A helical minibinder against a Sphingobacteriaceae DUF2147 protein

We start with a 63-residue helical minibinder, which lays its second helix across an aromatic patch on a DUF2147 domain-containing protein from Sphingobacteriaceae. Every structure and outcome here comes from prediction, and none has been measured.

The target sequence: MGIKNHFMSQFLRFCICLLCCTQSFVAFSFQSEDDILGTWVSEKKNVVINVYKDKGEFRAKILWFNDRDDPSQPRATRKDIHNPDESLRDRLIIGMDVLEGLTFNPKSHRWEKGKIYDPRHGKYWSSVVYFNKKNQMEVKGYWKFEFLSQTLAFDRYKK

The starting binder: NNLSLAELQREVLARLEPKVKEKAGSEKMREEVYEVLAELIKFMKKDGYTVDEAVESLKNMMS

Predicted starting complex, target first:
């Protein structure tokens, strides 16, 4: 029971200390700006997006959408044919970014200065994101004036 | 359906004028708002909106 037991006892104490410190620090340091990360389903259940962070900005890509609006263009092959940039018109709607450039503002508790893309009309809108009173992620799209806007509420996707 | 884009724009914008004046305090801002609304009405015509549907939708966007 010599050196091996003594070493394991000290190693276990060291690991427990590190776990307690890291758990407290990690739990306390989990930031509200990351609260929009993950997979979200629209309240009307017609679109699913994944919000991710890239180089300090928040973005989202389309994972799924209801394609009943045009059965001749099913979701698996539907392309971004209305994009104002002709070089982007061959891209699939699935997997493309629809939110980009969002940065968290701790004073307003909003993700601001973003853009949202509407592939049905080939139009970019200014965008802000925030949590509403129902704790849903609300995406506001506006063109020039925030008072002229549309909103879409999202619930967190649960398997 | 029967209306041209210009006719739809004219009719919808006329009905929105009181709301635009409420939200936009300067003549320059009102002109810019009308330009945005005209483009939105173009999309609505492509989507088959009636005058009443376009007015309701755009009022909701400005609420």

Along that helix, the binder's Met29, Val33, Val36, Leu37 and Glu39 cover a target loop carrying Trp143, Phe145, Phe147 and Leu148, while Glu32 forms a salt bridge with the loop's Lys144. Farther along, Leu40 meets the target's Trp125, Phe43 rests against His121 and Lys123, and Asp47 hydrogen-bonds to His121.

From helix 1, Lys23 reaches the target's Phe147. From helix 3, Met61 and Met62 flank Leu148, and Met61 makes a backbone hydrogen bond with Ser149 in a target strand. Throughout, residues numbered above 100 belong to the target. Each candidate is compared with the baseline, the best design so far.

We begin with p.Phe43Ile + p.Ser63Asp, which performs about like the baseline in silico. Ile43 keeps the phenylalanine's contacts with His121 and Lys123 and adds Trp125, so an aromatic ring seems dispensable here. At the binder's tail, where serine had no steady partner, Asp63 only grazes Phe147. Neither swap is kept.

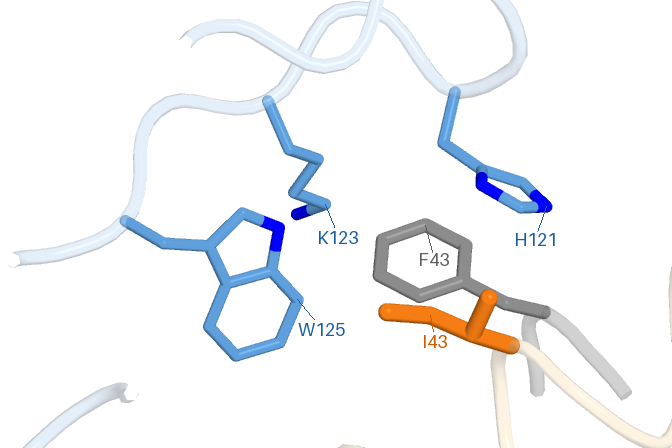
The p.Phe43Ile swap beside the target's His121, Lys123 and Trp125, with the old side chain gray, the new one orange and target residues blue. The close-ups each come from a single predicted structure, whose polar contacts are dashed; the discussion ignores those that don't recur across predictions.

The swap p.Leu37Lys is predicted to weaken binding greatly. Leucine sat against the target's Leu148, and with lysine the binder finds no reliable placement. The likely cost is bringing a charge into a greasy contact, away from water.

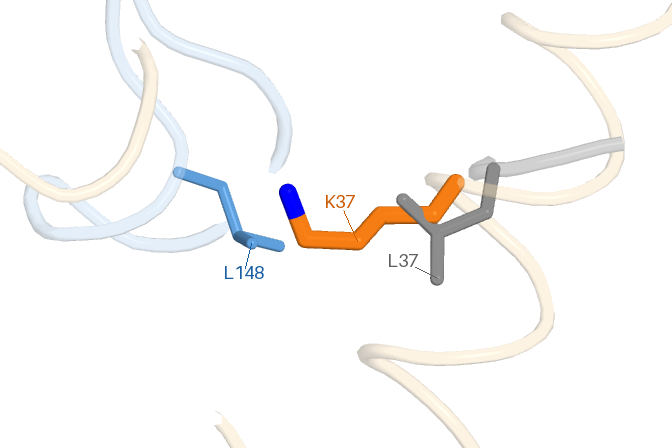
The p.Leu37Lys swap with the target's Leu148.

With p.Ser63Ala, predicted binding is essentially unchanged. Neither serine nor alanine engages the target steadily from this terminal position, and the baseline stands.

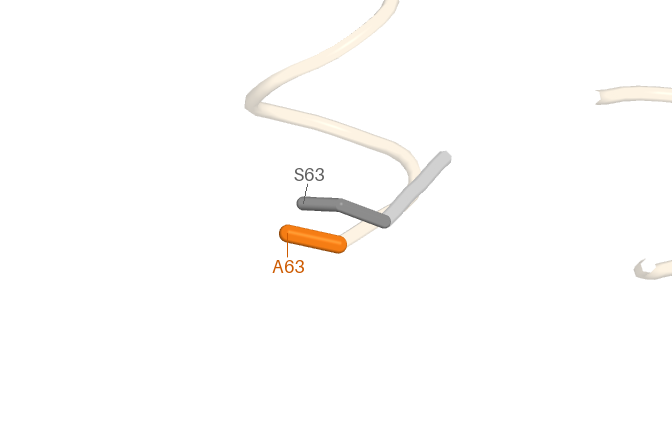
The p.Ser63Ala swap, with no target residue near enough to draw.

Next, p.Glu39Asp + p.Leu58Phe underperforms in silico, and its docking is uncertain. Glu39 lay against Trp143, which the shorter aspartate may struggle to reach. Leu58 had no steady target contact, but a ring there could disturb the binder's own helices. Either swap could be responsible.

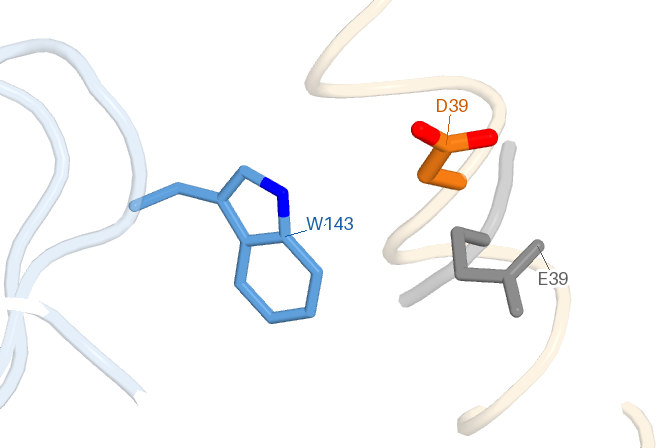
The p.Glu39Asp swap with the target's Trp143.

The candidate p.Leu40Phe is predicted to weaken binding. Leu40 nestled against Trp125, and the phenylalanine version yields no dependable complex. Both residues are hydrophobic, so the trouble is probably shape: a broad, rigid ring may not fit where leucine does.

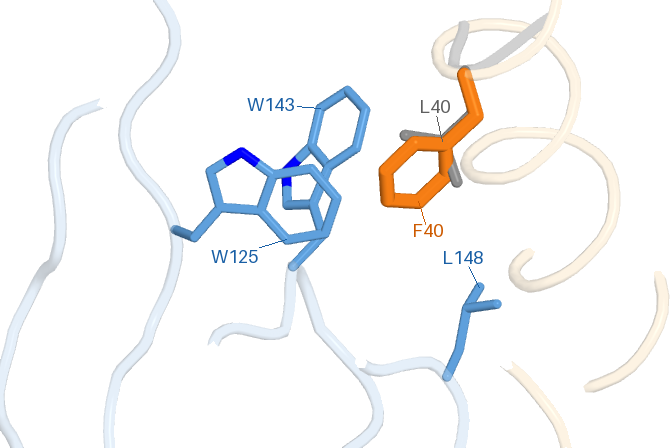
The p.Leu40Phe variant laid onto the earlier design's pose, with the target's Trp125, Trp143 and Leu148.

Now p.Glu17Arg + p.Phe43Ile outperforms the baseline in silico, and both swaps carry forward. Ile43 holds the same His121 and Lys123 contacts as phenylalanine, and position 17 in helix 1 has no steady target contact before or after. Elsewhere, Val36 gains Lys144 and Phe145, and Asp47 settles against His121. Isoleucine brought no gain alongside Asp63, so the charge reversal at 17 may help indirectly, but neither swap is tested alone.

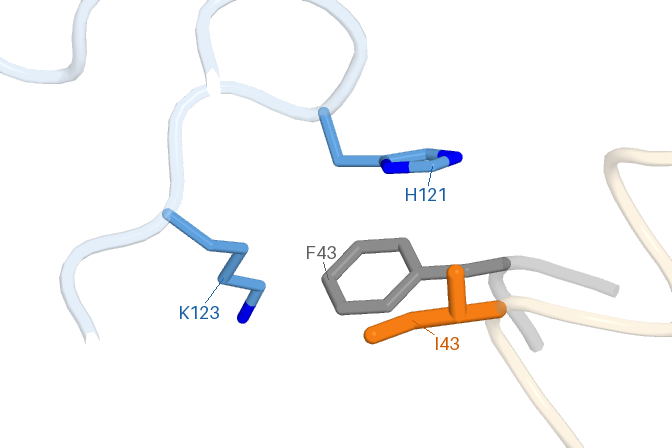
The p.Phe43Ile swap with the target's His121 and Lys123.

On this new baseline, p.Leu37Ile is predicted to strengthen binding, and it too is kept. Isoleucine touches Leu148 more lightly than leucine did, so the contacts do not explain the gain. Set beside the lysine result, it suggests that position 37 should stay nonpolar.

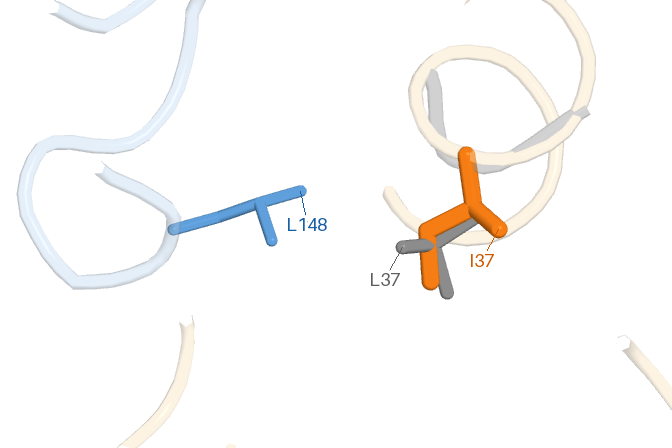
The p.Leu37Ile swap with the target's Leu148.

The pair p.Lys23Pro + p.Met61Tyr underperforms by a wide margin in silico. Lys23 leaned on Phe147, while Met61 lay along Leu148, Ser149 and Gln150 and made the backbone bond to Ser149. The candidate has no trustworthy pose. Proline may break helix 1, and tyrosine may be too bulky beside the target strand.

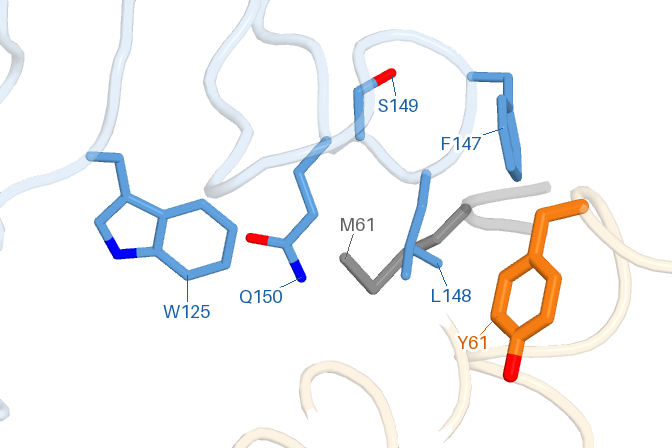
The p.Met61Tyr variant laid onto the earlier design's pose, with the target's Trp125, Phe147, Leu148, Ser149 and Gln150.

For p.Ile43Leu + p.Asp47Lys, the prediction is much weaker binding. In the baseline, Ile43 touches His121, Lys123 and Trp143, and Asp47 hydrogen-bonds to His121. After the swaps, the binder cannot be placed with confidence. Lysine cannot accept that hydrogen bond and brings positive charge toward a basic part of the target, which makes it the likelier cause, though leucine may contribute.

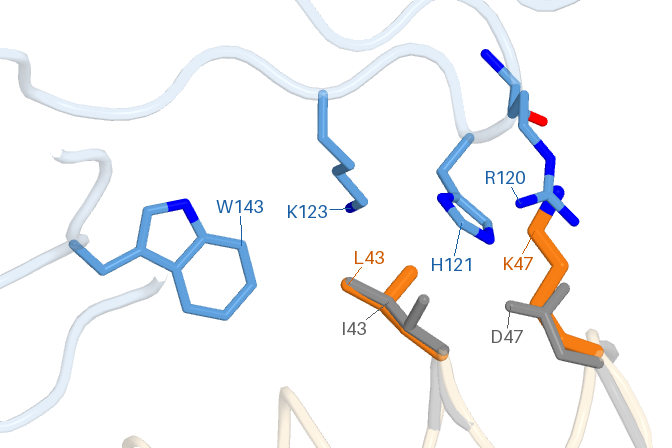
The p.Ile43Leu + p.Asp47Lys variant laid onto the earlier design's pose, with the target's Arg120, His121, Lys123 and Trp143.

Then p.Val33Met + p.Glu39Val strongly underperforms in silico, leaving the binding mode unresolved. Val33 fitted against Phe145 and Phe147, where a longer methionine may crowd the rings. Valine at 39 gives up the reach and polarity that glutamate offered beside Trp143, and it is less comfortable in a helix.

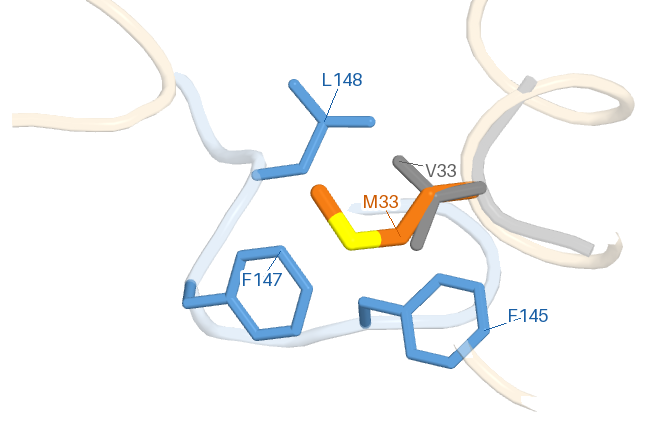
The p.Val33Met variant laid onto the earlier design's pose, with the target's Phe145, Phe147 and Leu148.

In helix 3, p.Met61Ile + p.Met62Leu is predicted to weaken binding sharply. Both methionines touched Leu148, with Met61 also tied to the Ser149 backbone, and no convincing complex remains. The replacements are still hydrophobic, so at least one of these positions may need methionine's flexible, unbranched chain.

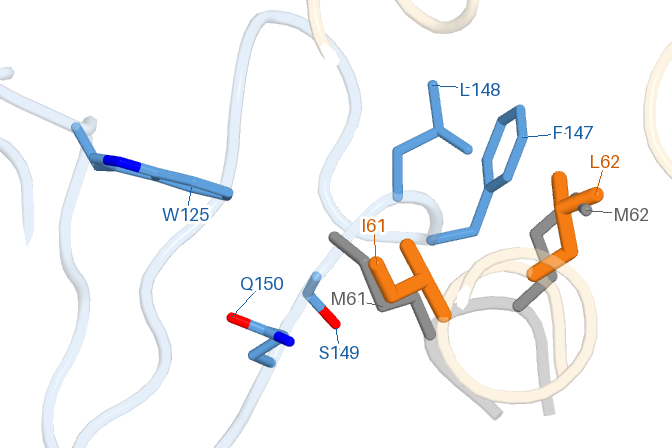
The p.Met61Ile + p.Met62Leu swaps with the target's Trp125, Phe147, Leu148, Ser149 and Gln150.

The candidate p.Asp47Asn + p.Met62Phe underperforms in silico. Asn47 keeps the hydrogen bond to His121 but loses the charge and the snug fit. Phe62 holds Leu148 and adds Phe147, and Ser63 gains a backbone bond to Phe147. Meanwhile, Val36 and Leu40 both lose Leu148. New contacts at the tail may come at the expense of the central helix.

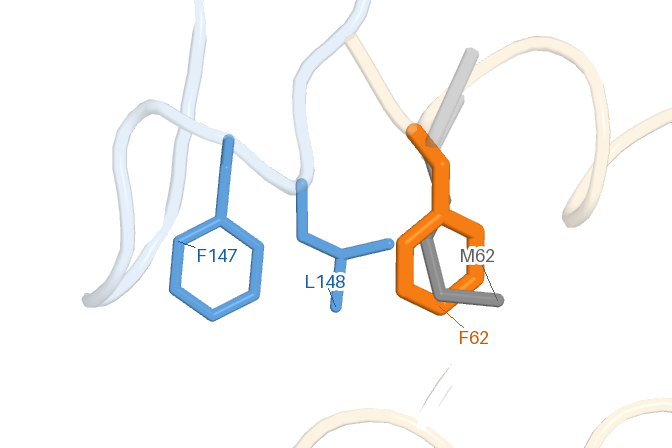
The p.Met62Phe swap with the target's Phe147 and Leu148.

With p.Glu32Gln + p.Asp47Gln, binding is predicted to weaken substantially. Glu32 paired with Lys144 and lay against Phe145, while Asp47 engaged His121. The double amide version has no settled pose. Removing both negative charges plausibly reduces attraction to this basic surface, though we cannot tell which matters more.

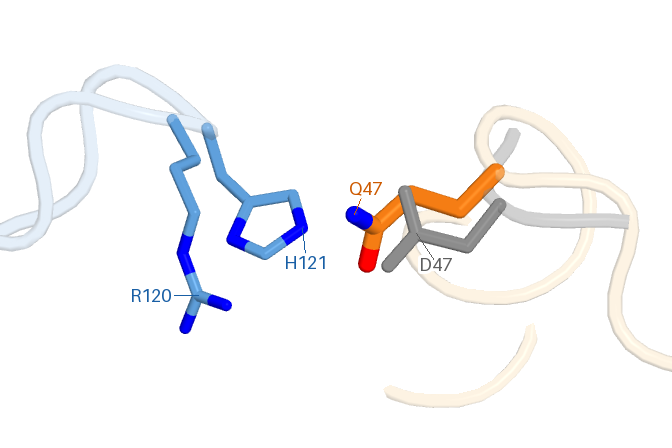
The p.Asp47Gln swap with the target's Arg120 and His121.

The combination p.Glu32His + p.Ile37Thr also underperforms heavily in silico, with no clear docking arrangement. Histidine removes the acid that paired with Lys144, and threonine puts a hydroxyl where Ile37 brushed Leu148. This fits a preference for nonpolar residues at 37, although the two effects are entangled.

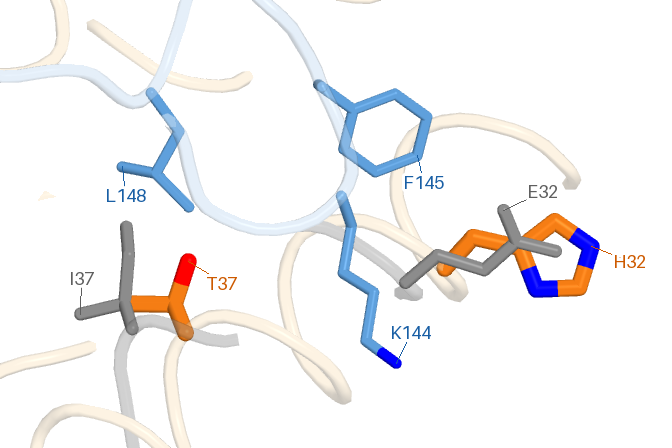
The p.Glu32His + p.Ile37Thr swaps with the target's Lys144, Phe145 and Leu148.

For p.Met29Leu + p.Val33Met, predicted binding weakens markedly. Yet Leu29 still touches Phe145, and Met33 still touches Phe145 and Phe147, so the contacts offer no explanation. Both candidates carrying Met33 fare far worse, which casts suspicion on it without isolating it.

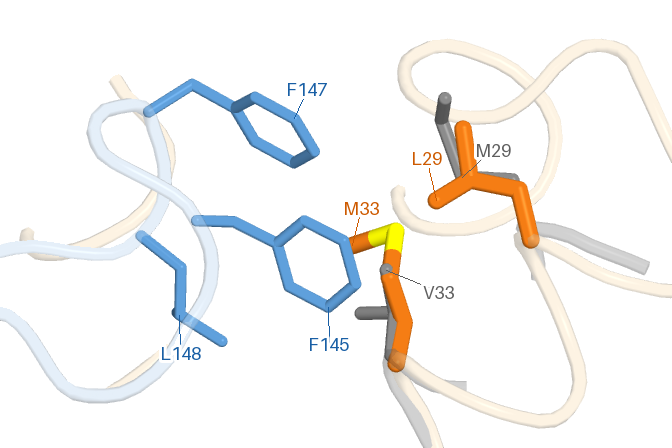
The p.Val33Met and p.Met29Leu swaps with the target's Phe145, Phe147 and Leu148.

The pair p.Val36Ala + p.Ile43Met outperforms the baseline by a large margin in silico, and both swaps are kept. Ala36 retains Lys144 and Phe145 but lets go of Leu148, while Met43 keeps isoleucine's partners, His121, Lys123 and Trp143. Around them, Met29 gains Phe147, Ile37 closes on Leu148, and Glu39 gains a hydrogen bond to Trp143, although Glu32 loses its salt bridge to Lys144. A smaller residue at 36 and a more flexible one at 43 may let the helix seat better, but the credit belongs to the pair.

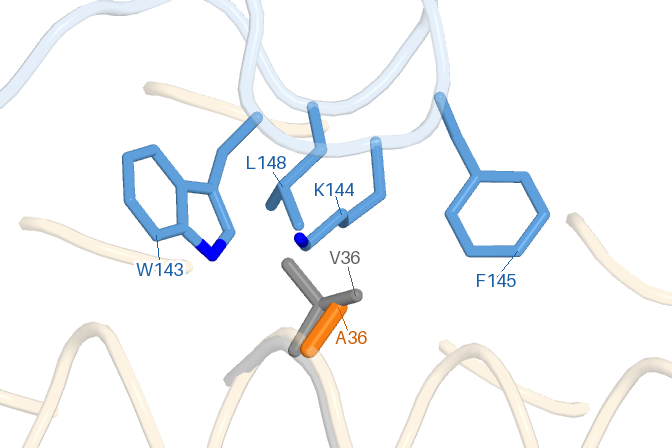
The p.Val36Ala swap with the target's Trp143, Lys144, Phe145 and Leu148.

That candidate is the best overall. Relative to the start it carries p.Glu17Arg + p.Val36Ala + p.Leu37Ile + p.Phe43Met, and it is predicted to bind far more strongly. Its interface is confidently modelled, with Glu39 now supplying the salt bridge to Lys144.

The final binder: NNLSLAELQREVLARLRPKVKEKAGSEKMREEVYEAIAELIKMMKKDGYTVDEAVESLKNMMS

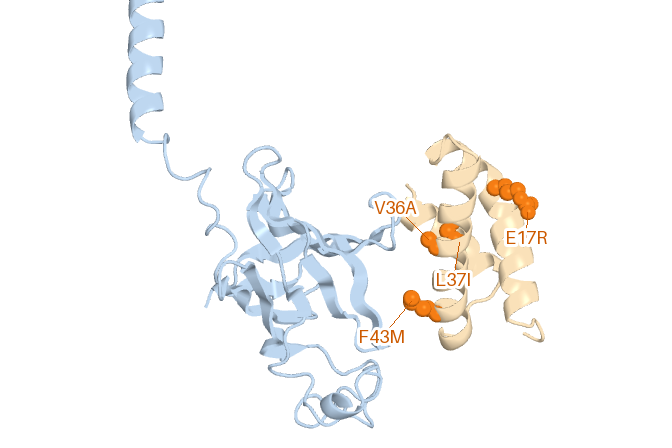
The whole final complex, with the target pale blue, the binder pale orange and side chains that differ from the start as orange spheres.

So what does this target want? The predictions favor a nonpolar helical face of modest bulk. On the binder, that means Met29 and Val33 against the target's Phe145 and Phe147, isoleucine at 37 against Leu148, and leucine at 40 among Trp125, Trp143 and Leu148. They favor a small alanine at 36 together with a flexible methionine at 43, and keeping Met61 and Met62, with the backbone bond from Met61 to Ser149.

At the edges, the predictions favor acids: Asp47 for the target's His121, Glu39 for Trp143 and Lys144, and probably Glu32, though its salt bridge is absent from the best design. Lys23 stays beside Phe147, Arg17 has no direct role, and position 63 seems tolerant. The clearest things to avoid are lysine at 37 and phenylalanine at 40, each tested alone. On the less direct evidence of paired swaps, the predictions also disfavor removing the acids, lengthening residue 33, putting proline in helix 1, and replacing the helix 3 methionines with branched or aromatic side chains.